The target is L-dopachrome isomerase from Embryophyta, the land plants; the sequence may be a single domain of it. The binder is an antibody Fv, a heavy-chain and a light-chain variable domain, with each chain numbered sequentially from its first residue. All the structures here are computed models, and each change in binding is likewise a prediction, not a measurement.

Target sequence: MPTLNLYTNVPVDTVVASDILKDATKAVAKIIGKPESYVMILLNGSVPIAFAGTEAPAAYGELISIGGLGPSVNGKLSSTIAEILETKLSIDCSRFYIKFYDVQRSFFGFNGSTF

Starting design: VH: QVQLVQSGAEVKKPGSSVKVSCKASGGSLSTTAVSWVRQAPGQGLEWMGWILPIVDSTNYAQKFQGRVIITADESSNTAYMELNSLKSEDTAVYYCAKKESRRGFLSPGSNIGGFDIWGQGTMVTVSS VL: DIVLTQTPLSLPVSLGDQASISCRSSQSLDYYGAPSRLHWYLQKPGQSPKLLIYKASNRFSGVPDRFSGSGSGTDFTLKISRVEAEDLGVYFCSQNGNYGQITFGAGTKLELK

Modelled complex:
């Protein structure tokens, strides 16, 4: 049920996208402490983004989870996801925002129902 | 601040392997890439590869692909570089290096991009 | 792989001289308007390399203002306005940008005449 939605203005080819999706899945599952089988990662390349008045490489993320979030976990997620984006897409960590959402089970749908 | 301390010098015979350790203190290795860089005597610097420990993701320089294995042990906060099938031209000082871990709002220095933290180096001598 | 070519390989100077070191990349390091991921290091004898300039033109913390970096695309330059004894050693350029691989120039030895 952890869901990470990533947006960047950098074009992302298929091979690089697969690498990012794999590493992000491992990172989110490990840091939050949930099975990889419930992790979803969305990667949206070539999205127009302006940050600080420029269109230089940037990214935005949203991470939604039913519990498992907090200051320590969120810091680790922010650092790890930023490192993945920097090593794979050369996006500076200072041009990456990520927001964390702790949601209730009844506000998260799965398999035709809620959790 | 993170400090990197490497294992001691080694003397090896051709055809053998070496495994150099790089232990971090003052911070975790887990969430930033750790690189290995070597320098033959009187020569320049040569990047060998990196590991992102938390996801066990590696990237190797083409020259070393198939001979180098970079690993990390998060519980001991230690990265390792193993080089197999040693030759005399592998005689070099081996460094681990990383960029400083990212800091909060008041420390944008985490966006430097270059290696600002280096181990002390490990001399590996390959001779018969 | 991106090849970085440094010139000169040896640069004899007197203290107080200006010094200029070139780093030329085999491919452009331009990346969607971001600063080029081209860095300069100084290595003194028996020491690990130390970061001087990051992203072409930014001085690292504690680096004197007599050091300056410039360039874009394929051509980058490190300048020292007035060489001091502590500046002697080997200078390396490095890139960690657009191709997932990290490479270094061969080095430039700054030494006394």
């Amino acid at each position: 049920m952890p869901t990470l939605n990533l947006y960047t203005n950098v074009p992302v080819d298929t091979v690089v996208a697969s690498d990012i999706l794999k590493d992000a899945t491992k990172a989110v599952a490990k840091i939050i402490g949930k099975p990889e089988s419930y992790v979803m990662i969305l990667l949206n390349g070539s999205v127009p983004i302006a940050f600080a008045g420029t269109e230089a490489p940037a990214a935005y993320g949203e991470l939604i989870s039913i519990g498992g979030l907090g200051p320590s976990v969120n810091g680790k997620l922010s650092s790890t996801i930023a490192e993945i984006l920097e090593t794979k897409l050369s996006i500076d960590c200072s041009r990456f925002y990520i927001k964390f959402y702790d949601v209730q089970r009844s506000f998260f749908g799965f398999n035709g129902s809620t959790f | 601040q993170v400090q990197l301390v490497q294992s001691g010098a080694e003397v090896k015979k051709p055809g053998s392997s070496v495994k150099v350790s790089c232990k971090a203190s003052g911070g975790s290795l887990s969430t930033t890439a750790v690189s290995w860089v070597r320098q033959a005597p009187g020569q320049g610097l040569e990047w060998m590869g990196w590991i992102l420990p938390i996801v066990d993701s590696t990237n190797y320089a083409q020259k070393f692909q198939g001979r180098v294995i970079i690993t990390a042990d998060e519980s001991s906060n230690t990265a390792y570089m193993e080089l197999n099938s040693l030759k005399s031209e592998d005689t070099a000082v081996y460094y681990c290096a990383k960029k400083e871990s990212r800091r909060g709002f008041l420390s944008p220095g985490s966006n430097i991009g270059g290696f600002d933290i280096w181990g002390q180096g490990t001399m590996v001598t390959v001779s018969s | 792989d991106i090849v970085l070519t440094q010139t000169p390989l040896s640069l004899p100077v007197s203290l107080g001289d200006q010094a200029s070191i070139s780093c030329r990349s085999s491919q452009s390091l331009d990346y969607y308007g971001a600063p080029s991921r081209l860095h300069w290091y100084l290595q003194k004898p028996g020491q690990s390399p130390k970061l001087l300039i990051y992203k072409a033109s930014n001085r690292f913390s504690g680096v004197p203002d007599r050091f300056s970096g410039s360039g874009s695309g394929t051509d980058f330059t490190l300048k020292i306005s007035r060489v001091e004894a502590e500046d002697l050693g080997v200078y390396f350029c490095s890139q960690n940008g657009n191709y997932g691989q990290i490479t270094f120039g061969a080095g430039t030895k700054l030494e006394l005449k």

The starting design sat across two target helices and the loops beside them. On the heavy chain, Ile54 lay against target Lys30, Ile31 and Thr80, while Val55 packed on Asp23, Lys26 and Ala27. Nearby, Ser57 hydrogen-bonded to Asp23, and Leu52 rested on Glu83. Lys99 formed salt bridges with Glu83 and Glu86, and Asn111 packed on Asp92 and Cys93. On the light chain, Tyr31 and Tyr32 covered the loop around Pro57, Arg37 paired with Glu86 and Asp92, and Lys55 also reached Asp92. This design was the first parent.

### Mutant 1: heavy-chain Leu52, light-chain Tyr31 and Gly97

This mutant combined heavy-chain leucine 52 to methionine with light-chain tyrosine 31 to arginine and glycine 97 to leucine. It was less likely to bind than the parent, by the model. Met52 kept Glu83 and added target Ile84 and Thr87, and Leu97 kept its backbone hydrogen bond to Ser90. Arg31, however, lost the packing on Leu89, perhaps because a charged side chain suits a greasy neighbor poorly. With three mutations together, the loss cannot be assigned to one.

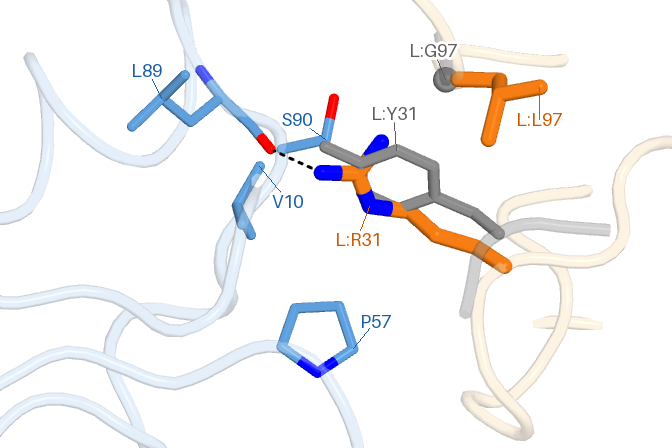
Light-chain tyrosine 31 to arginine and glycine 97 to leucine near target Val10, Pro57, Leu89 and Ser90, with the old side chains in gray, the new ones in orange and the target's residues in blue. In every panel, a dashed line is a polar contact in that particular model; the description keeps to bonds found in a majority of the models.

### Mutant 2: heavy-chain Ile54

Heavy-chain isoleucine 54 to tryptophan brought a large predicted loss, and the parent stayed in place. The backbone hydrogen bond to target Lys30 survived, and Trp54 still packed on Ile31 and Thr80, but it exchanged side-chain packing on Lys30 for Lys76. Thr31 next door also lost its hydrogen bond to Ser79. The bulky ring was probably too large for this spot.

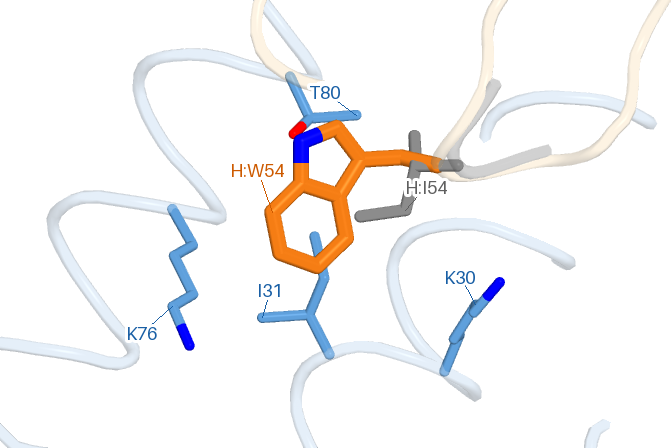
Heavy-chain isoleucine 54 to tryptophan near target Lys30, Ile31, Lys76 and Thr80.

### Mutant 3: heavy-chain Ile54

The same parent residue was then changed from isoleucine 54 to glycine, and the modelled interaction became weaker. Gly54 kept the backbone hydrogen bond to target Lys30 but, having no side chain, gave up all the packing on Lys30, Ile31 and Thr80. The hydrogen bond from Thr31 to Ser79 disappeared as well. The lost hydrophobic contact is a likely reason for the drop.

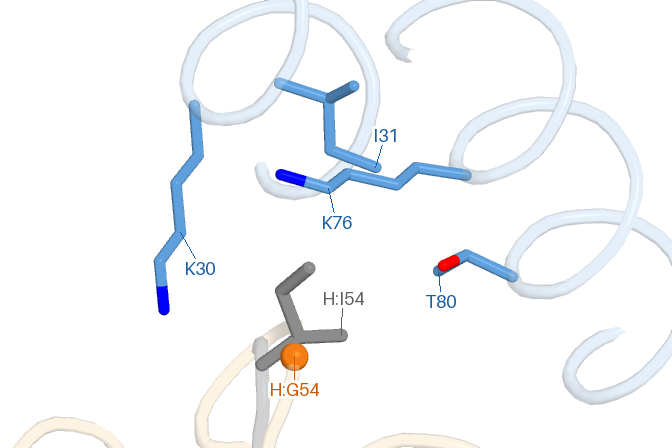
Heavy-chain isoleucine 54 to glycine near target Lys30, Ile31, Lys76 and Thr80.

### Mutant 4: heavy-chain Ser57, light-chain Gly33 and Lys55

Heavy-chain serine 57 to arginine was joined by light-chain glycine 33 to glutamate and lysine 55 to threonine. Predicted binding was about level with the parent, which was retained. Arg57 replaced a hydrogen bond with salt bridges to target Asp19 and Asp23, though it also came near the like-charged Lys88. Glu33 gained a hydrogen bond to the backbone of Glu55, whereas Thr55 gave up the salt bridge to Asp92. Gains and losses may have offset one another.

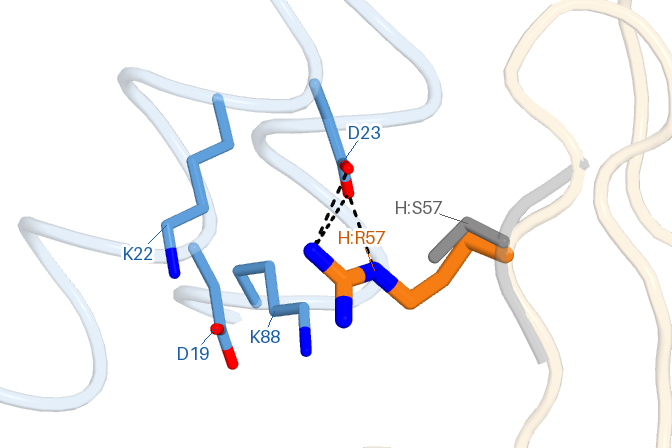
Heavy-chain serine 57 to arginine near target Asp19, Lys22, Asp23 and Lys88.

### Mutant 5: heavy-chain Lys99

With heavy-chain lysine 99 changed to leucine, the model predicted a loss of binding against the parent. Lys99 had formed salt bridges with target Glu83 and Glu86; Leu99 made no lasting contact with the target. An uncharged side chain cannot replace those charge pairs, which probably accounts for the result, even though Thr31 gained packing on Thr80.

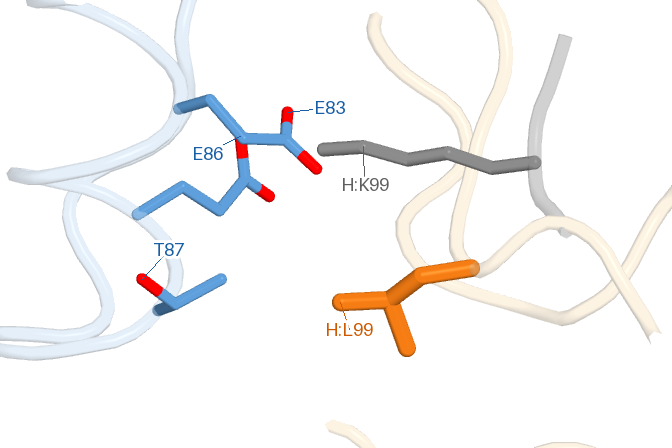
Heavy-chain lysine 99 to leucine near target Glu83, Glu86 and Thr87.

### Mutant 6: heavy-chain Thr31 and Ser57, light-chain Tyr32

Heavy-chain threonine 31 to asparagine and serine 57 to aspartate were tried with light-chain tyrosine 32 to serine. There was no clear predicted gain or loss, so the parent was kept. Asn31 held the hydrogen bond to target Ser79 and added packing on Thr80. Asp57 found a salt bridge with Lys88 but sat near the like-charged Asp23, and Ser32 lost Pro11 while keeping Pro57. The mixed changes may have balanced out.

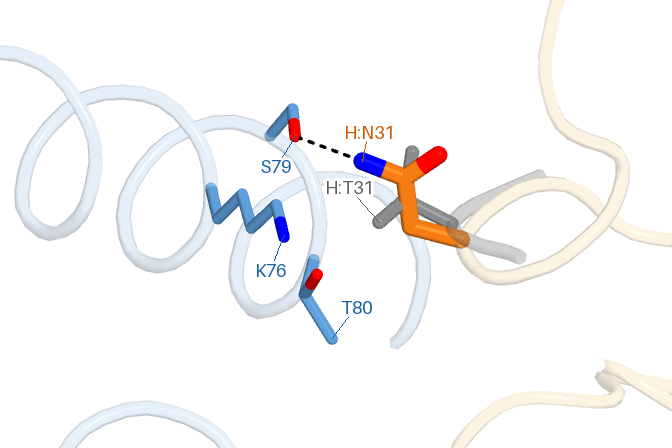
Heavy-chain threonine 31 to asparagine near target Lys76, Ser79 and Thr80.

### Mutant 7: light-chain Arg37

Light-chain arginine 37 to lysine left predicted binding much as it was in the parent. Arg37 had bridged target Glu86 and Asp92 and packed on Ser90. Lys37 kept the salt bridge to Asp92 and hydrogen-bonded to the backbone of Ser90, but lost Glu86. The positive charge was preserved, which may be what mattered most.

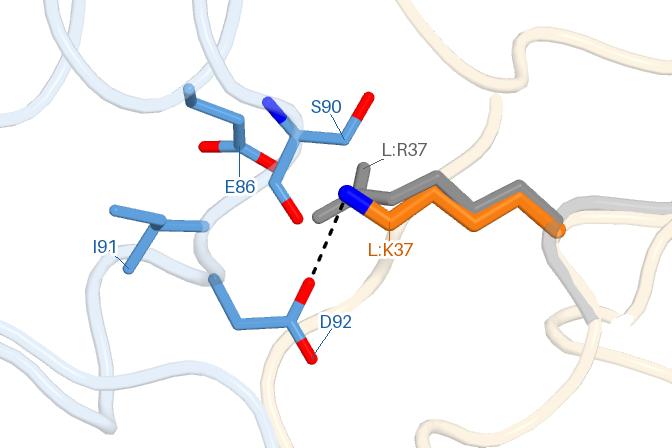
Light-chain arginine 37 to lysine near target Glu86, Ser90, Ile91 and Asp92.

### Mutant 8: heavy-chain Arg102

Changing heavy-chain arginine 102 to lysine made the mutant neither more nor less likely to bind, by the model, and the parent stood. Neither side chain had a steady contact with the target, and both are positively charged, so a flat result is unsurprising. A new backbone hydrogen bond between light-chain Gly100 and target Thr87 brought no visible benefit.

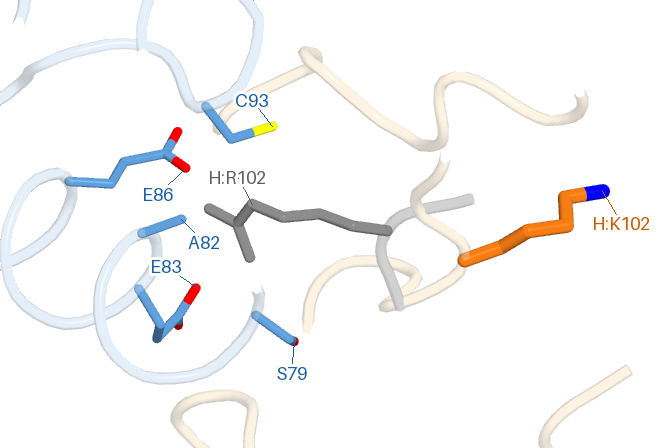
Heavy-chain arginine 102 to lysine near target Ser79, Ala82, Glu83, Glu86 and Cys93.

### Mutant 9: heavy-chain Leu52, light-chain Tyr31 and Lys55

Heavy-chain leucine 52 to methionine was combined with light-chain tyrosine 31 to phenylalanine and lysine 55 to isoleucine, and the mutant was predicted to bind less well than the parent. Phe31 kept the packing on target Pro57, Leu89 and Ser90 and added Val10, but without a hydroxyl it lost the hydrogen bond to the backbone of Leu89. Ile55 lost the salt bridge to Asp92. Lost polar contacts may have contributed, though the mutations were not separated.

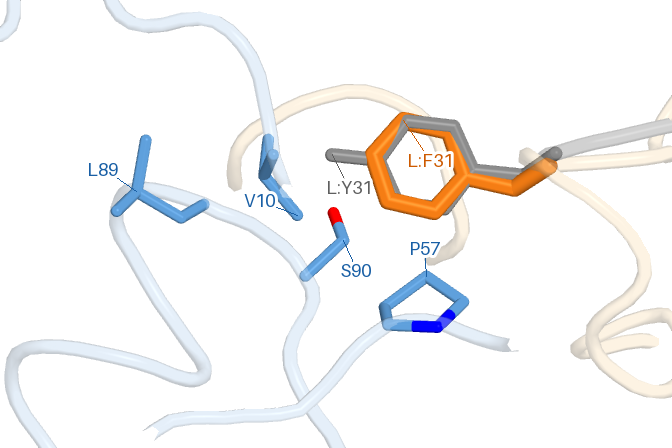
Light-chain tyrosine 31 to phenylalanine near target Val10, Pro57, Leu89 and Ser90.

### Mutant 10: heavy-chain Val55

Heavy-chain valine 55 to isoleucine gave a predicted gain, and this mutant became the new parent. Ile55 packed on the same target residues as before, Asp23, Lys26 and Ala27. Its slightly larger hydrophobic side chain may fill that surface better. Elsewhere, Thr31 packed on Ser79, and new backbone hydrogen bonds joined Ser107 to Ser94 and light-chain Gly100 to Thr87.

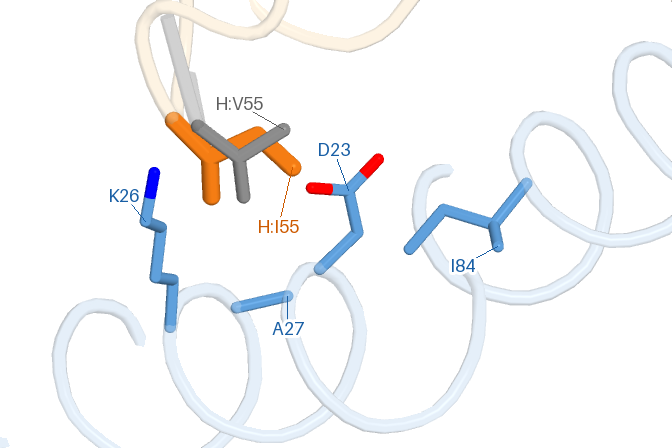
Heavy-chain valine 55 to isoleucine near target Asp23, Lys26, Ala27 and Ile84.

### Mutant 11: heavy-chain Asn111

In the Ile55 parent, heavy-chain asparagine 111 to aspartate produced no real predicted change, and the parent was kept. Asp111 still packed on target Cys93 and gained a backbone hydrogen bond to Ser94, but its negative charge lay near Glu86 and Asp92. That repulsion may have cancelled the gain.

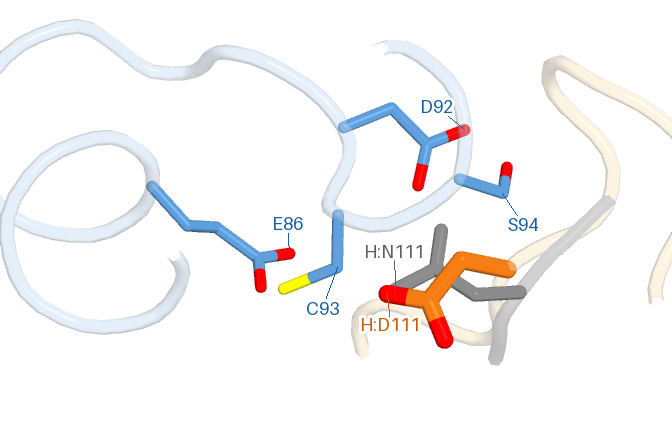
Heavy-chain asparagine 111 to aspartate near target Glu86, Asp92, Cys93 and Ser94.

### Mutant 12: heavy-chain Thr31 and Lys99, light-chain Tyr32

Heavy-chain threonine 31 to histidine and lysine 99 to histidine, with light-chain tyrosine 32 to tryptophan, made the modelled interaction much weaker than the parent's. His31 kept its packing but moved its hydrogen bond from target Ser79 to Thr80. His99 retained only a hydrogen bond to Glu83 in place of two salt bridges, and Trp32 lost Pro11. The weakened charge pairing at 99 is a plausible contributor, but the three mutations cannot be told apart.

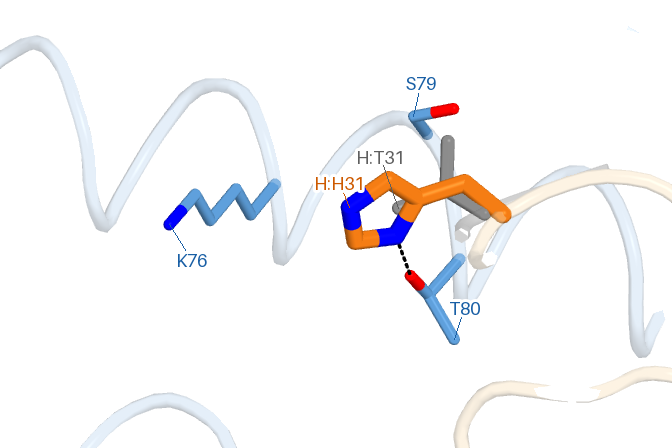
Heavy-chain threonine 31 to histidine near target Lys76, Ser79 and Thr80.

### Mutant 13: heavy-chain Ser57, Ser101 and Asn111

Three heavy-chain mutations, serine 57 to lysine, serine 101 to arginine and asparagine 111 to aspartate, together made the mutant more likely to bind, by the model, and it became the parent. Lys57 formed salt bridges with target Asp19 and Asp23, despite the nearby Lys88. Arg101, replacing a serine without steady contact, bridged Glu83 and hydrogen-bonded to Ser79. Asp111 made the same contacts as when tried alone. Added positive charge facing acidic residues probably helped, although Lys99 lost its bridge to Glu83.

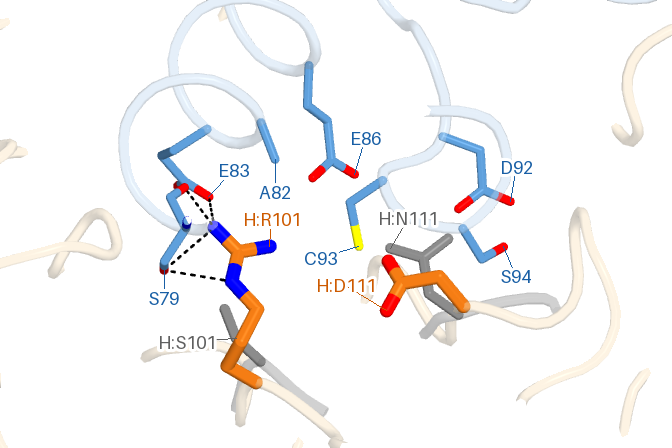
Heavy-chain serine 101 to arginine and asparagine 111 to aspartate near target Ser79, Ala82, Glu83, Glu86, Asp92, Cys93 and Ser94.

### Mutant 14: heavy-chain Ile55

Heavy-chain isoleucine 55 to methionine was predicted to weaken binding relative to the new parent. Met55 reached target Thr80 and Ile84 while keeping Asp23 and Ala27, but it lost Lys26. More neighbors did not mean a better prediction, and the contacts alone do not settle why.

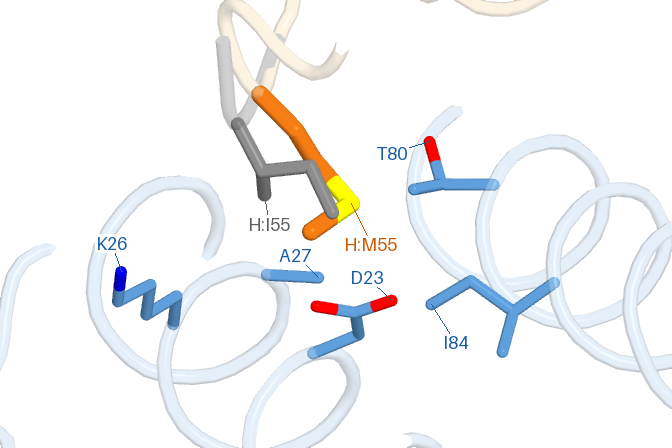
Heavy-chain isoleucine 55 to methionine near target Asp23, Lys26, Ala27, Thr80 and Ile84.

### Mutant 15: heavy-chain Thr32

For heavy-chain threonine 32 to arginine, the prediction was essentially unchanged and the parent remained. Thr32 had made only slight contact with the target, whereas Arg32 formed a salt bridge with Glu83. Arg101 lost its own bridge to that same glutamate, so one charge pair may simply have replaced another.

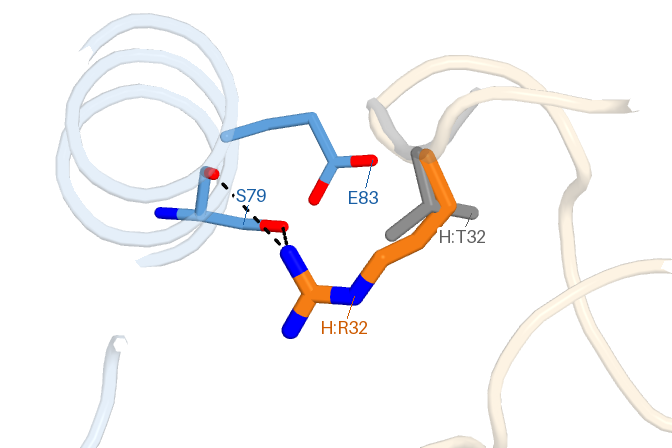
Heavy-chain threonine 32 to arginine near target Ser79 and Glu83.

### Mutant 16: heavy-chain Leu52

Heavy-chain leucine 52 to phenylalanine led to a predicted loss, leaving the parent in place. Phe52 kept Glu83 and added packing on target Thr80 and Ile84, so the listed contacts do not explain the decline. The larger aromatic ring may fit less comfortably there.

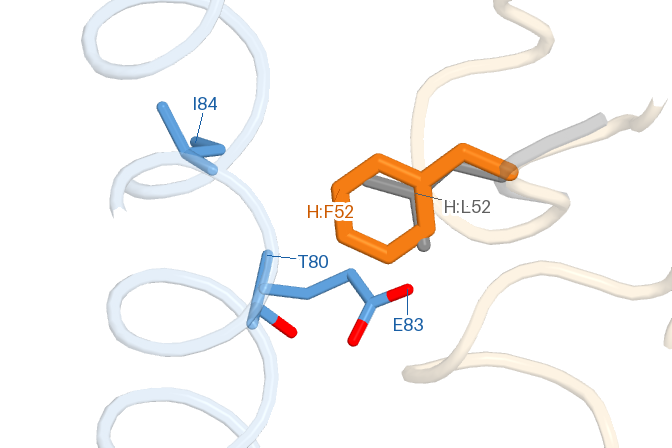
Heavy-chain leucine 52 to phenylalanine near target Thr80, Glu83 and Ile84.

### The final design and its lessons

The best design overall was mutant 13, which carries four heavy-chain changes from the start: Ile55, Lys57, Arg101 and Asp111. It is predicted to bind better than the starting design, but whether it truly binds is unknown.

Final design: VH: QVQLVQSGAEVKKPGSSVKVSCKASGGSLSTTAVSWVRQAPGQGLEWMGWILPIIDKTNYAQKFQGRVIITADESSNTAYMELNSLKSEDTAVYYCAKKERRRGFLSPGSDIGGFDIWGQGTMVTVSS VL: DIVLTQTPLSLPVSLGDQASISCRSSQSLDYYGAPSRLHWYLQKPGQSPKLLIYKASNRFSGVPDRFSGSGSGTDFTLKISRVEAEDLGVYFCSQNGNYGQITFGAGTKLELK

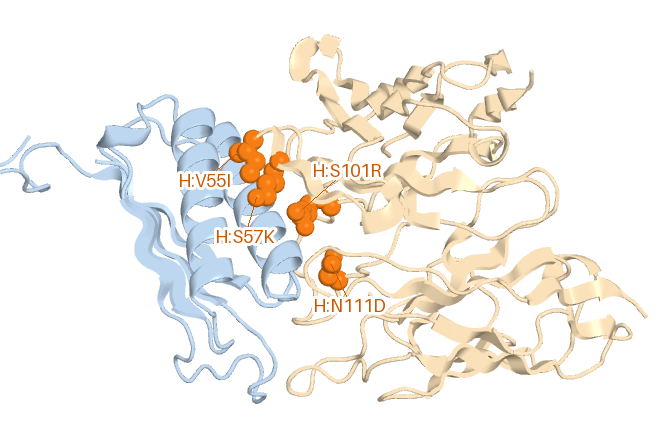
The whole final complex, with the target in pale blue, the binder in pale orange and the side chains that differ from the start as orange spheres.

The predictions favor a heavy chain that combines snug hydrophobic packing with positive charge. At 54, isoleucine is favored over both glycine and tryptophan, so a medium-sized hydrophobic side chain seems best. At 55, isoleucine did better than valine or methionine against target Asp23, Lys26 and Ala27. Leucine is the safest choice at 52: phenylalanine lowered the prediction by itself, and methionine appeared only in weaker combinations.

The target's acidic residues call for basic partners. Lysine at 99 is supported by the loss with leucine, while lysine at 57 and arginine at 101 belong to a winning combination whose separate shares are unknown. Extra charge is not always a gain, as Arg32 showed, and Asp111 was neutral when tested alone.

On the light chain, a positive charge at 37 appears sufficient, as arginine or lysine. Tyrosine at 31, which offers both packing and a hydrogen bond, is worth keeping, though its replacements were tested only alongside other mutations. The evidence at light-chain 32 and 55 is similarly mixed. What the predictions advise against is an oversized ring at 54, loss of the charge at 99, and counting contacts as if more were always better.